# Mutating a nanobody against PptA

Our target was the phenylpyruvate tautomerase PptA from Actinomycetes.

Target sequence: MSVSLYYTARRTAPLSGPESAAVARVVAARQASFPYEDEESLYVYDPRRAEPGTVLDGSTKMPFDPGRLLPVIAHVLDSVTELRRTLPDAEWHVHMDDLDIEWDGAKGYELPGMRDPDLAAAFAEADREGVEDASDGRATLGP

Starting nanobody, numbered sequentially along the chain: EVQLVESGGGLVQAGGSLRLSCVASGITLEDRLTAWYRQPPGNERDWVATIYRGTRLYADSVKGRFTVSRDNAKNTLYLQMNSLEPEDTATYYCWDFFSQIWGQGTLVTVSS

In silico complex, binder last:
Amino acid sequence: MSVSLYYTARRTAPLSGPESAAVARVVAARQASFPYEDEESLYVYDPRRAEPGTVLDGSTKMPFDPGRLLPVIAHVLDSVTELRRTLPDAEWHVHMDDLDIEWDGAKGYELPGMRDPDLAAAFAEADREGVEDASDGRATLGP
Amino acid sequence: EVQLVESGGGLVQAGGSLRLSCVASGITLEDRLTAWYRQPPGNERDWVATIYRGTRLYADSVKGRFTVSRDNAKNTLYLQMNSLEPEDTATYYCWDFFSQIWGQGTLVTVSS
């Protein structure tokens, strides 16, 4: 069963022209920096189809690959953090399925463990092993 | 409601073995990123081992001595600890990344 990250910003006033341009610049830059062609990046829905009061809405499906899971989560949450800083007067709701992710004014959106250096080192090792076994599913032929 | 409940801690002599269990309810552990952490007395909580799908990862300090495993039928995460050292003395916690839920912990004391 896949897990997705959801992000929504609500405000009664629609985005101004400059605000729309700033959001588009952030989205384009974050999508361009995303490192995986076959995983979902930051995806913001067409704002012209949004319900009244929703100024930004989107979602990202989380990868199952252990070497990609934490990098994708961190990249997308950093992207949503930048979007919230672009629209600071909107009411934001960010969640991963049923888990609400809280805003921290200094750190932005984070999940505990997403940047843990021991976990990061372990996943970097798993990424290297997965690349070495990229010929098929041989990385899963352990015990 | 998600709960993780550790058990199996206790007092053991150096060189001994223990197996810790973590029973989950409210989530199905299969395919989830779950881990063991430990908090030595007076210290920060340290990562020990992770299981995600079929991949098992270990901190350098426990490689070759500890084994993480999961029994999907029992919805239980295990930590087999062999060749225990006094430095392994800690409260051991299981953790599920996707729910962000920790267990209450089980104390392991390794005497010299």
């Amino acid at each position: 069963m896949s897990v997705s990250l959801y992000y929504t910003a609500r405000r009664t006033a629609p985005l101004s022209g400059p605000e729309s341009a700033a959001v588009a610049r952030v989205v384009a830059a974050r999508q361009a920096s995303f490192p995986y062609e076959d995983e979902e990046s930051l995806y913001v829905y067409d704002p012209r189809r949004a319900e009244p009061g929703t100024v930004l809405d989107g979602s990202t499906k989380m990868p199952f690959d252990p070497g990609r899971l934490l990098p994708v989560i961190a990249h997308v949450l950093d992207s949503v953090t930048e979007l919230r800083r672009t629209l600071p007067d909107a009411e934001w709701h960010v969640h991963m399925d049923d888990l609400d992710i809280e805003w921290d004014g200094a750190k932005g959106y984070e999940l505990p463990g997403m940047r843990d250096p021991d976990l990061a080192a372990a996943f970097a090792e798993a990424d290297r092993e997965g690349v070495e076994d990229a010929s098929d599913g041989r990385a899963t032929l352990g015990p | 409601e998600v709960q993780l409940v550790e058990s199996g801690g206790g007092l053991v002599q150096a060189g001994g073995s223990l197996r810790l269990s973590c029973v989950a309810s409210g989530i199905t552990l299969e395919d989830r990123l779950t881990a063991w952490y430990r908090q030595p007395p007076g210290n920060e909580r340290d990562w020990v081992a992770t299981i995600y799908r079929g991949t098992r990862l270990y901190a350098d300090s426990v490689k070759g001595r500890f084994t993480v495993s999961r029994d999907n039928a029992k919805n239980t995460l295990y930590l087999q600890m062999n060749s225990l050292e006094p430095e392994d003395t800690a409260t051991y916690y299981c953790w599920d990344f996707f729910s962000q839920i920790w267990g209450q912990g089980t104390l392991v004391t390794v005497s010299s």

Nothing was measured in a lab: every structure and every outcome came from a computer prediction.

## Y52M/F98Y

The first candidate carried Y52M in the nanobody's CDR2 and F98Y in its CDR3, and predicted binding stayed about the same. One loop lost an aromatic ring and the other gained a hydroxyl. Neither this candidate nor the starting nanobody could be placed reliably on the target, and the start remained the parent sequence.

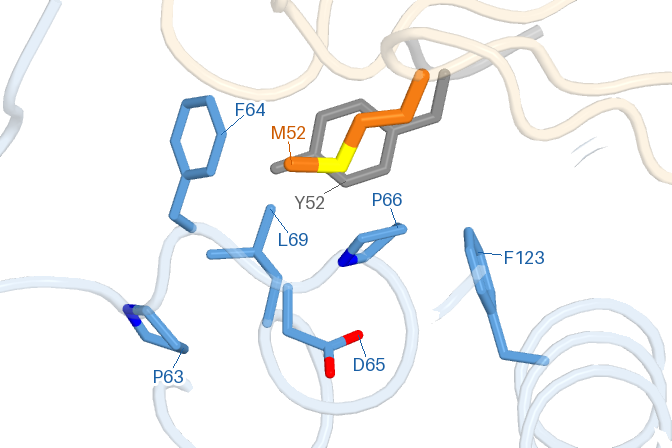
Y52M near target residues P63, F64 and F123, with the old side chain gray, the new one orange and the target's residues blue. Here and below, any dashes link polar atoms that lie close in one sampled model; the text follows the consensus of the predictions, so the two can differ.

## Y52H/T55I

Next came Y52H/T55I, which also made no real difference to the prediction. CDR2 received a smaller ring and a more hydrophobic residue nearby, but its position against the target stayed uncertain.

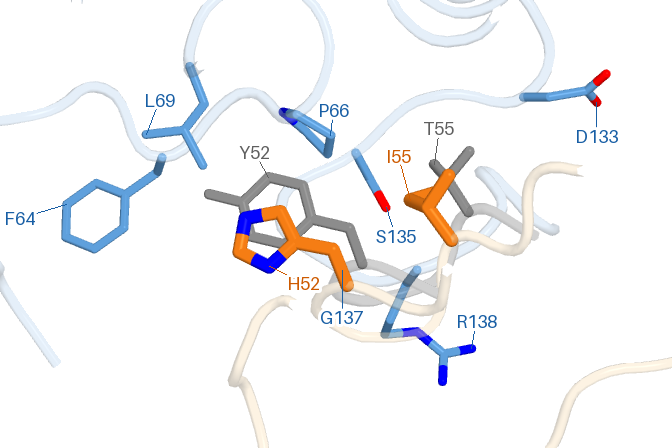
Y52H/T55I with target residues F64, P66 and L69.

## Y52Q/S99P

With Y52Q/S99P, the nanobody was predicted to bind worse. Glutamine removed a ring from CDR2, and proline may have restricted the CDR3 backbone, though there were no dependable contacts to support either explanation.

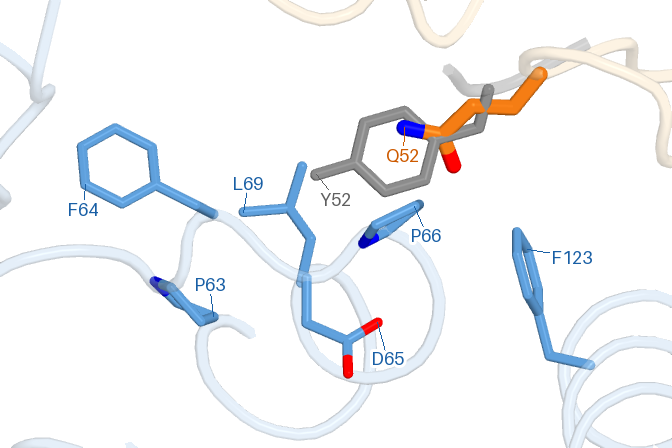
Y52Q beside target residues P63, F64 and P66.

## F97I/S99F

F97I/S99F left predicted binding roughly unchanged. The pair in effect moved a phenylalanine along CDR3, and still no clear binding mode emerged.

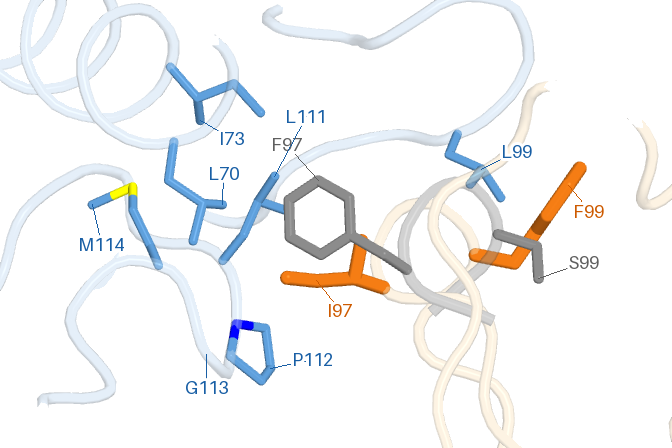
F97I/S99F with target residues L70, I73 and L111.

## T50Y/R56V

When CDR2 took T50Y/R56V, the modelled interface improved greatly. The nanobody now had a well-defined position, with its Y50 against target L119 and F123, while its V56 only grazed target A134. Tyrosine plausibly reached a hydrophobic patch that threonine was too short to cover, although losing the arginine could also have helped. This candidate became the parent sequence.

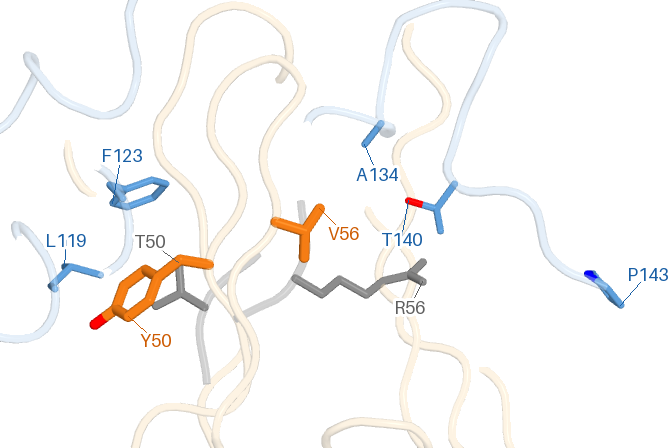
T50Y/R56V with target residues L119, F123 and A134.

## Y50G/F97G

Predicted binding was far weaker with Y50G/F97G. In the parent sequence, Y50 had covered target L119 and F123, and F97 had rested against target L70, I73 and L111. Glycine has no side chain to fill those spaces and also loosens the backbone, which may be why the complex could no longer be modelled reliably.

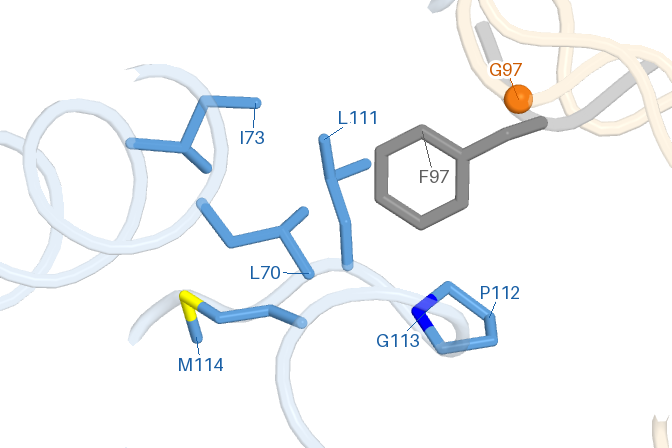
F97G near target residues L70, I73 and L111.

## F97I/F98S

The CDR3 pair F97I/F98S made the modelled interface deteriorate sharply, leaving the placement uncertain. The nanobody's F97 had met target L70, I73 and L111, and its F98 had met target V3, L69 and M96. A small, polar serine seemed a poor match for that second patch, but its effect was not separated from the isoleucine's.

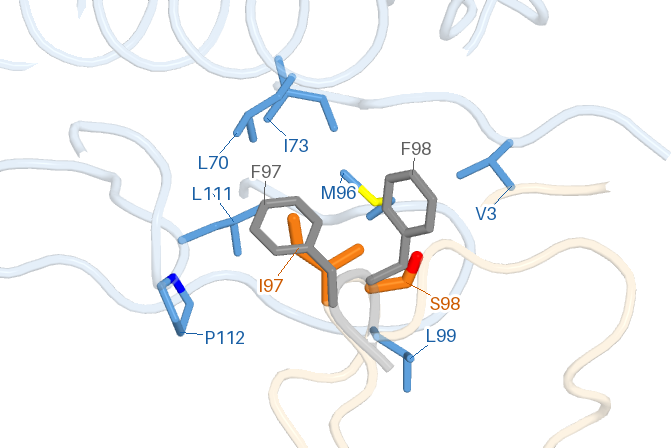
F97I/F98S with target residues V3, L70, I73 and M96.

## E30D/L33R/L57V

The candidate with E30D/L33R/L57V was predicted to bind worse, and it sat differently on the target. Nanobody position 30 made no lasting contact before or after. In CDR1, L33 had touched target L69 and F123; arginine kept F123 and formed a salt bridge with target D127, but lost L69. In CDR2, V57 kept target A122 and exchanged F123 for E125. The salt bridge apparently did not make up for the lost hydrophobic contacts.

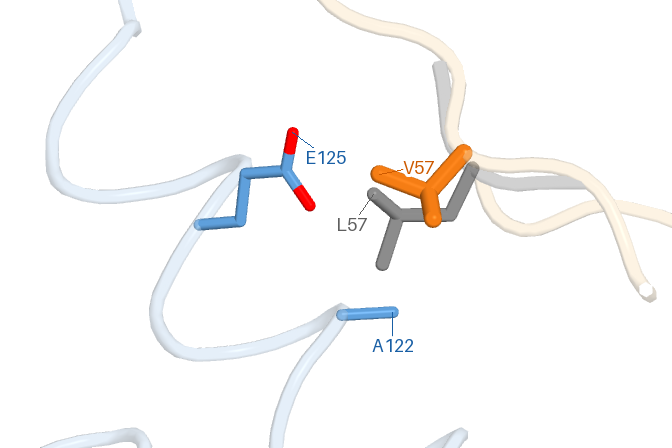
L57V near target A122 and E125, with the old binder laid onto the new pose.

## R32H/L57V

R32H/L57V made predicted binding far stronger. The nanobody's H32 only brushed target V3, as the arginine had, and V57 kept leucine's contacts with target A122 and F123, so the local contacts did not explain the gain. The whole nanobody shifted, however, bringing its F97 against target G113, and perhaps that overall fit mattered. Both mutations were carried forward in the new parent sequence.

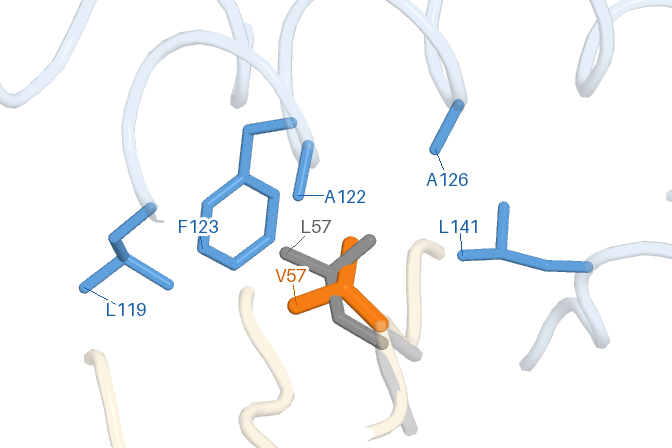
L57V with target residues L119, A122 and F123.

## Y50N/F98L

After Y50N/F98L, predicted binding held about level. The nanobody's N50 still reached target L119 and F123, while L98 kept target V3 and M96 but lost L69. A shift let nanobody Q100 form a hydrogen bond to the backbone of target P112, possibly offsetting the loss of the rings. The parent sequence stayed as it was.

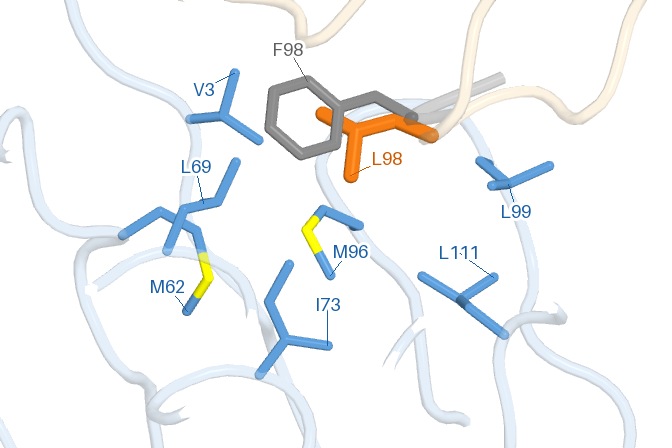
F98L among target residues V3, L69 and M96.

## L33I/Y52R

With L33I/Y52R, the modelled interface deteriorated severely, and no dependable placement remained. The nanobody's Y52 had lain against target F64, P66, L69 and F123 while hydrogen bonding to the backbone of P63, and its L33 had shared L69 and F123. A charged arginine probably suited that nonpolar surface poorly, and isoleucine's different branching may have added to the cost.

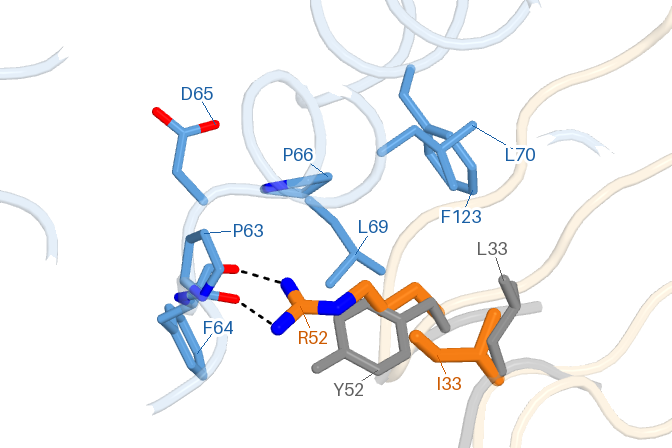
L33I/Y52R with target residues P63, F64, L69 and F123.

## R53M/V56K/F97E

R53M/V56K/F97E gave a candidate that was predicted to bind better. Its M53 touched target F64, as the arginine had. K56 formed a hydrogen bond with target E132, though between backbones rather than charged side chains. E97 kept target L111 but gave up phenylalanine's contacts with L70, I73, G113 and M114.

The nanobody also shifted, and its framework gained contacts: Y37 met target P112, and W47 hydrogen bonded to target D116. Against that, nanobody D46 came near the like-charged D116, and D31 and Q100 lost their packing against target M1 and P112, respectively. The gains presumably outweighed the losses, but no single mutation could be credited. This became the parent sequence.

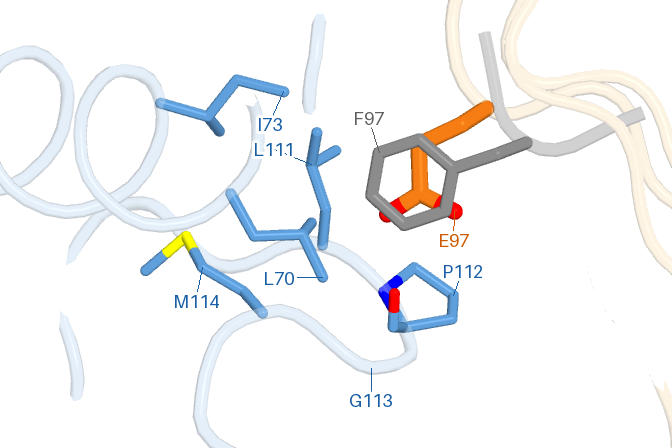
F97E with target residues L70, I73, L111 and P112.

## Y50F/V57L

Y50F/V57L led to much weaker predicted binding. Both nanobody positions kept their hydrophobic partners, but phenylalanine lacked the hydrogen bond that Y50 by now made to the backbone of target P112. The nanobody shifted, losing the bond from its D31 to target M1 and the contact from its Y37 to P112. The missing hydroxyl, the bulkier leucine or both could have been responsible.

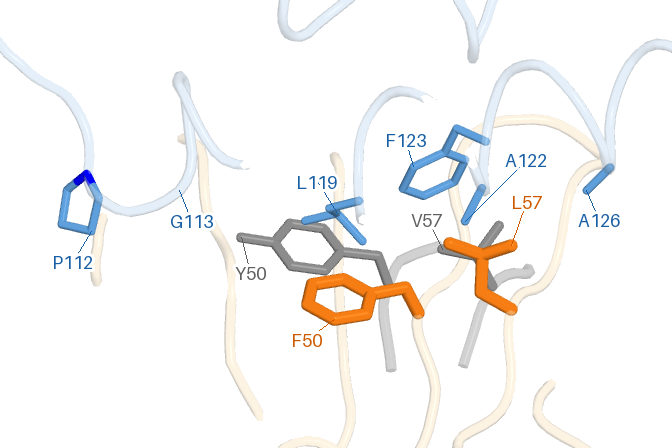
Y50F/V57L with target residues P112, L119, A122 and F123.

## D31E/F98L

For D31E/F98L, the prediction was far worse binding. The nanobody's E31 preserved the hydrogen bond to the backbone of target M1, whereas L98 kept target V3 and lost L69 and M96. Nanobody Y37 and I101 also came away from target P112 and L99, respectively. F98L had been tolerated earlier alongside Y50N, so either its cost depended on its surroundings or the longer E31 contributed.

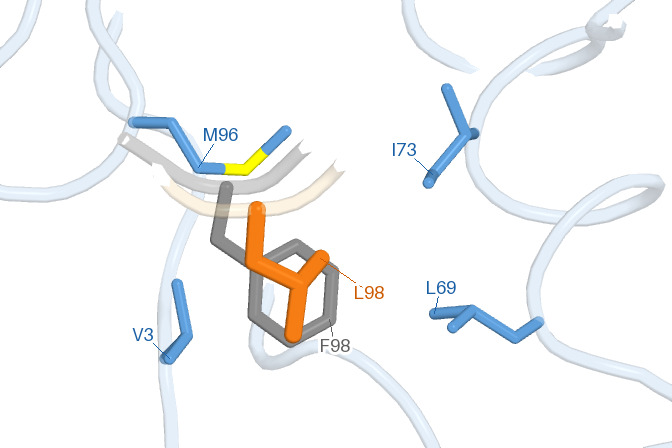
F98L near target residues V3, L69, I73 and M96.

## Y50L/G54F

The modelled interface deteriorated greatly with Y50L/G54F. The nanobody's L50 still covered target L119 and F123 but offered no hydrogen bond to P112. Its F54 found no steady partner, where glycine had lightly touched target E132. As with Y50F/V57L, the nanobody shifted and its Y37 left P112, suggesting that the tyrosine hydroxyl helped hold this arrangement.

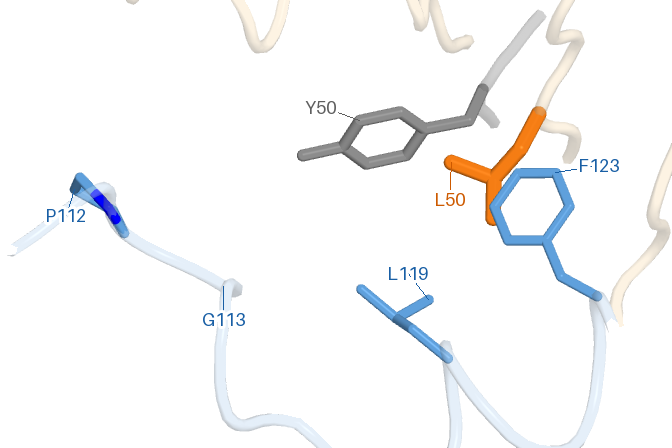
Y50L with target residues P112, L119 and F123.

## Y50L/Y52F

Carrying Y50L/Y52F, the nanobody was predicted to bind much worse, and its position became uncertain. Its Y50 and Y52 had hydrogen bonded to the target backbone at P112 and P63, respectively. Both replacements were hydrophobic but had no hydroxyl, so nonpolar contact alone appeared insufficient here.

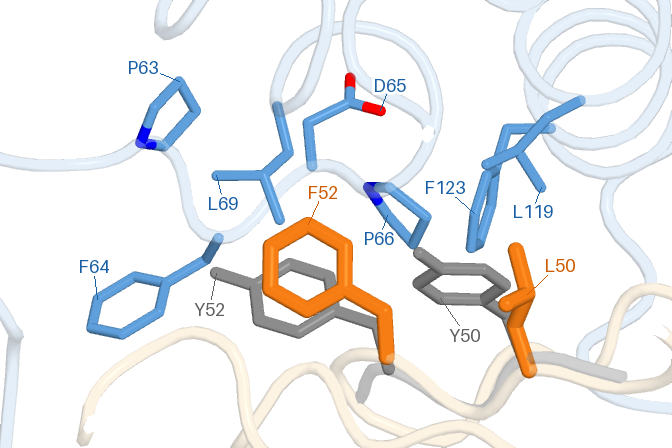
Y50L/Y52F laid onto the earlier design's pose, with target residues P63, F64, L119 and F123.

## L33N/G54N/F98I

Under L33N/G54N/F98I, predicted binding was far weaker, with no reliable placement. A polar asparagine replaced the nanobody leucine that had met target L69 and F123, CDR2 lost a flexible glycine near target E132, and isoleucine replaced the ring against target V3, L69 and M96. Any of these could have disturbed the fit.

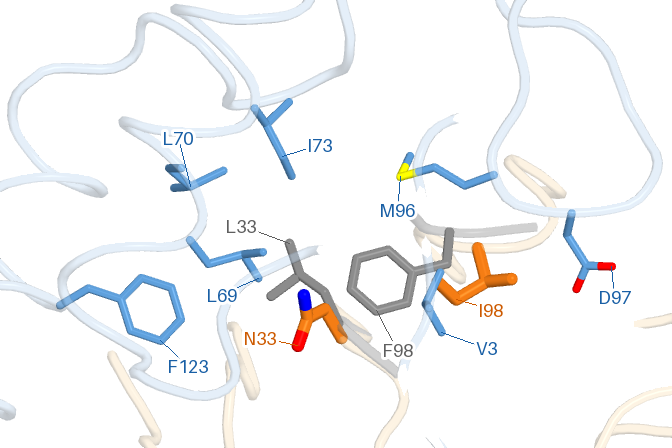
L33N/F98I laid onto the earlier design's pose, with target residues V3, L69, M96 and F123.

## R32H/T50Y/R53M/R56K/L57V/F97E

The best design overall accumulated T50Y/R56V, then R32H/L57V, then R53M/V56K/F97E. It had a confidently modelled interface and was predicted to bind far better than the start.

Final sequence: EVQLVESGGGLVQAGGSLRLSCVASGITLEDHLTAWYRQPPGNERDWVAYIYMGTKVYADSVKGRFTVSRDNAKNTLYLQMNSLEPEDTATYYCWDEFSQIWGQGTLVTVSS

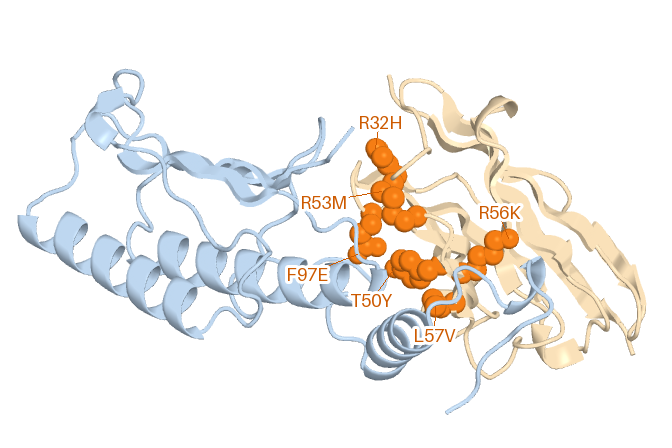
The whole final complex, with the target pale blue, the binder pale orange and side chains that differ from the start as orange spheres.

So what did this target want? The predictions favored hydrophobic coverage around target F123 and L69, supported by hydrogen bonds to the target backbone. On the nanobody, that meant tyrosines at 50 and 52, which supplied both, flanked by leucine at 33 and a compact valine at 57. Phenylalanine at 98 suited target V3, L69 and M96. Nanobody D31 and K56 added bonds to the target backbone, while framework Y37, W47, W95 and W102 engaged the target stretch from P112 to L119. Nanobody position 97 did not need a ring, at least alongside M53 and K56.

The predictions disfavored candidates with polar or charged residues at nanobody position 33, arginine at 52, serine or isoleucine at 98, or side chains unable to hydrogen bond at 50. Because the mutations always came in groups, each of these preferences remained an inference.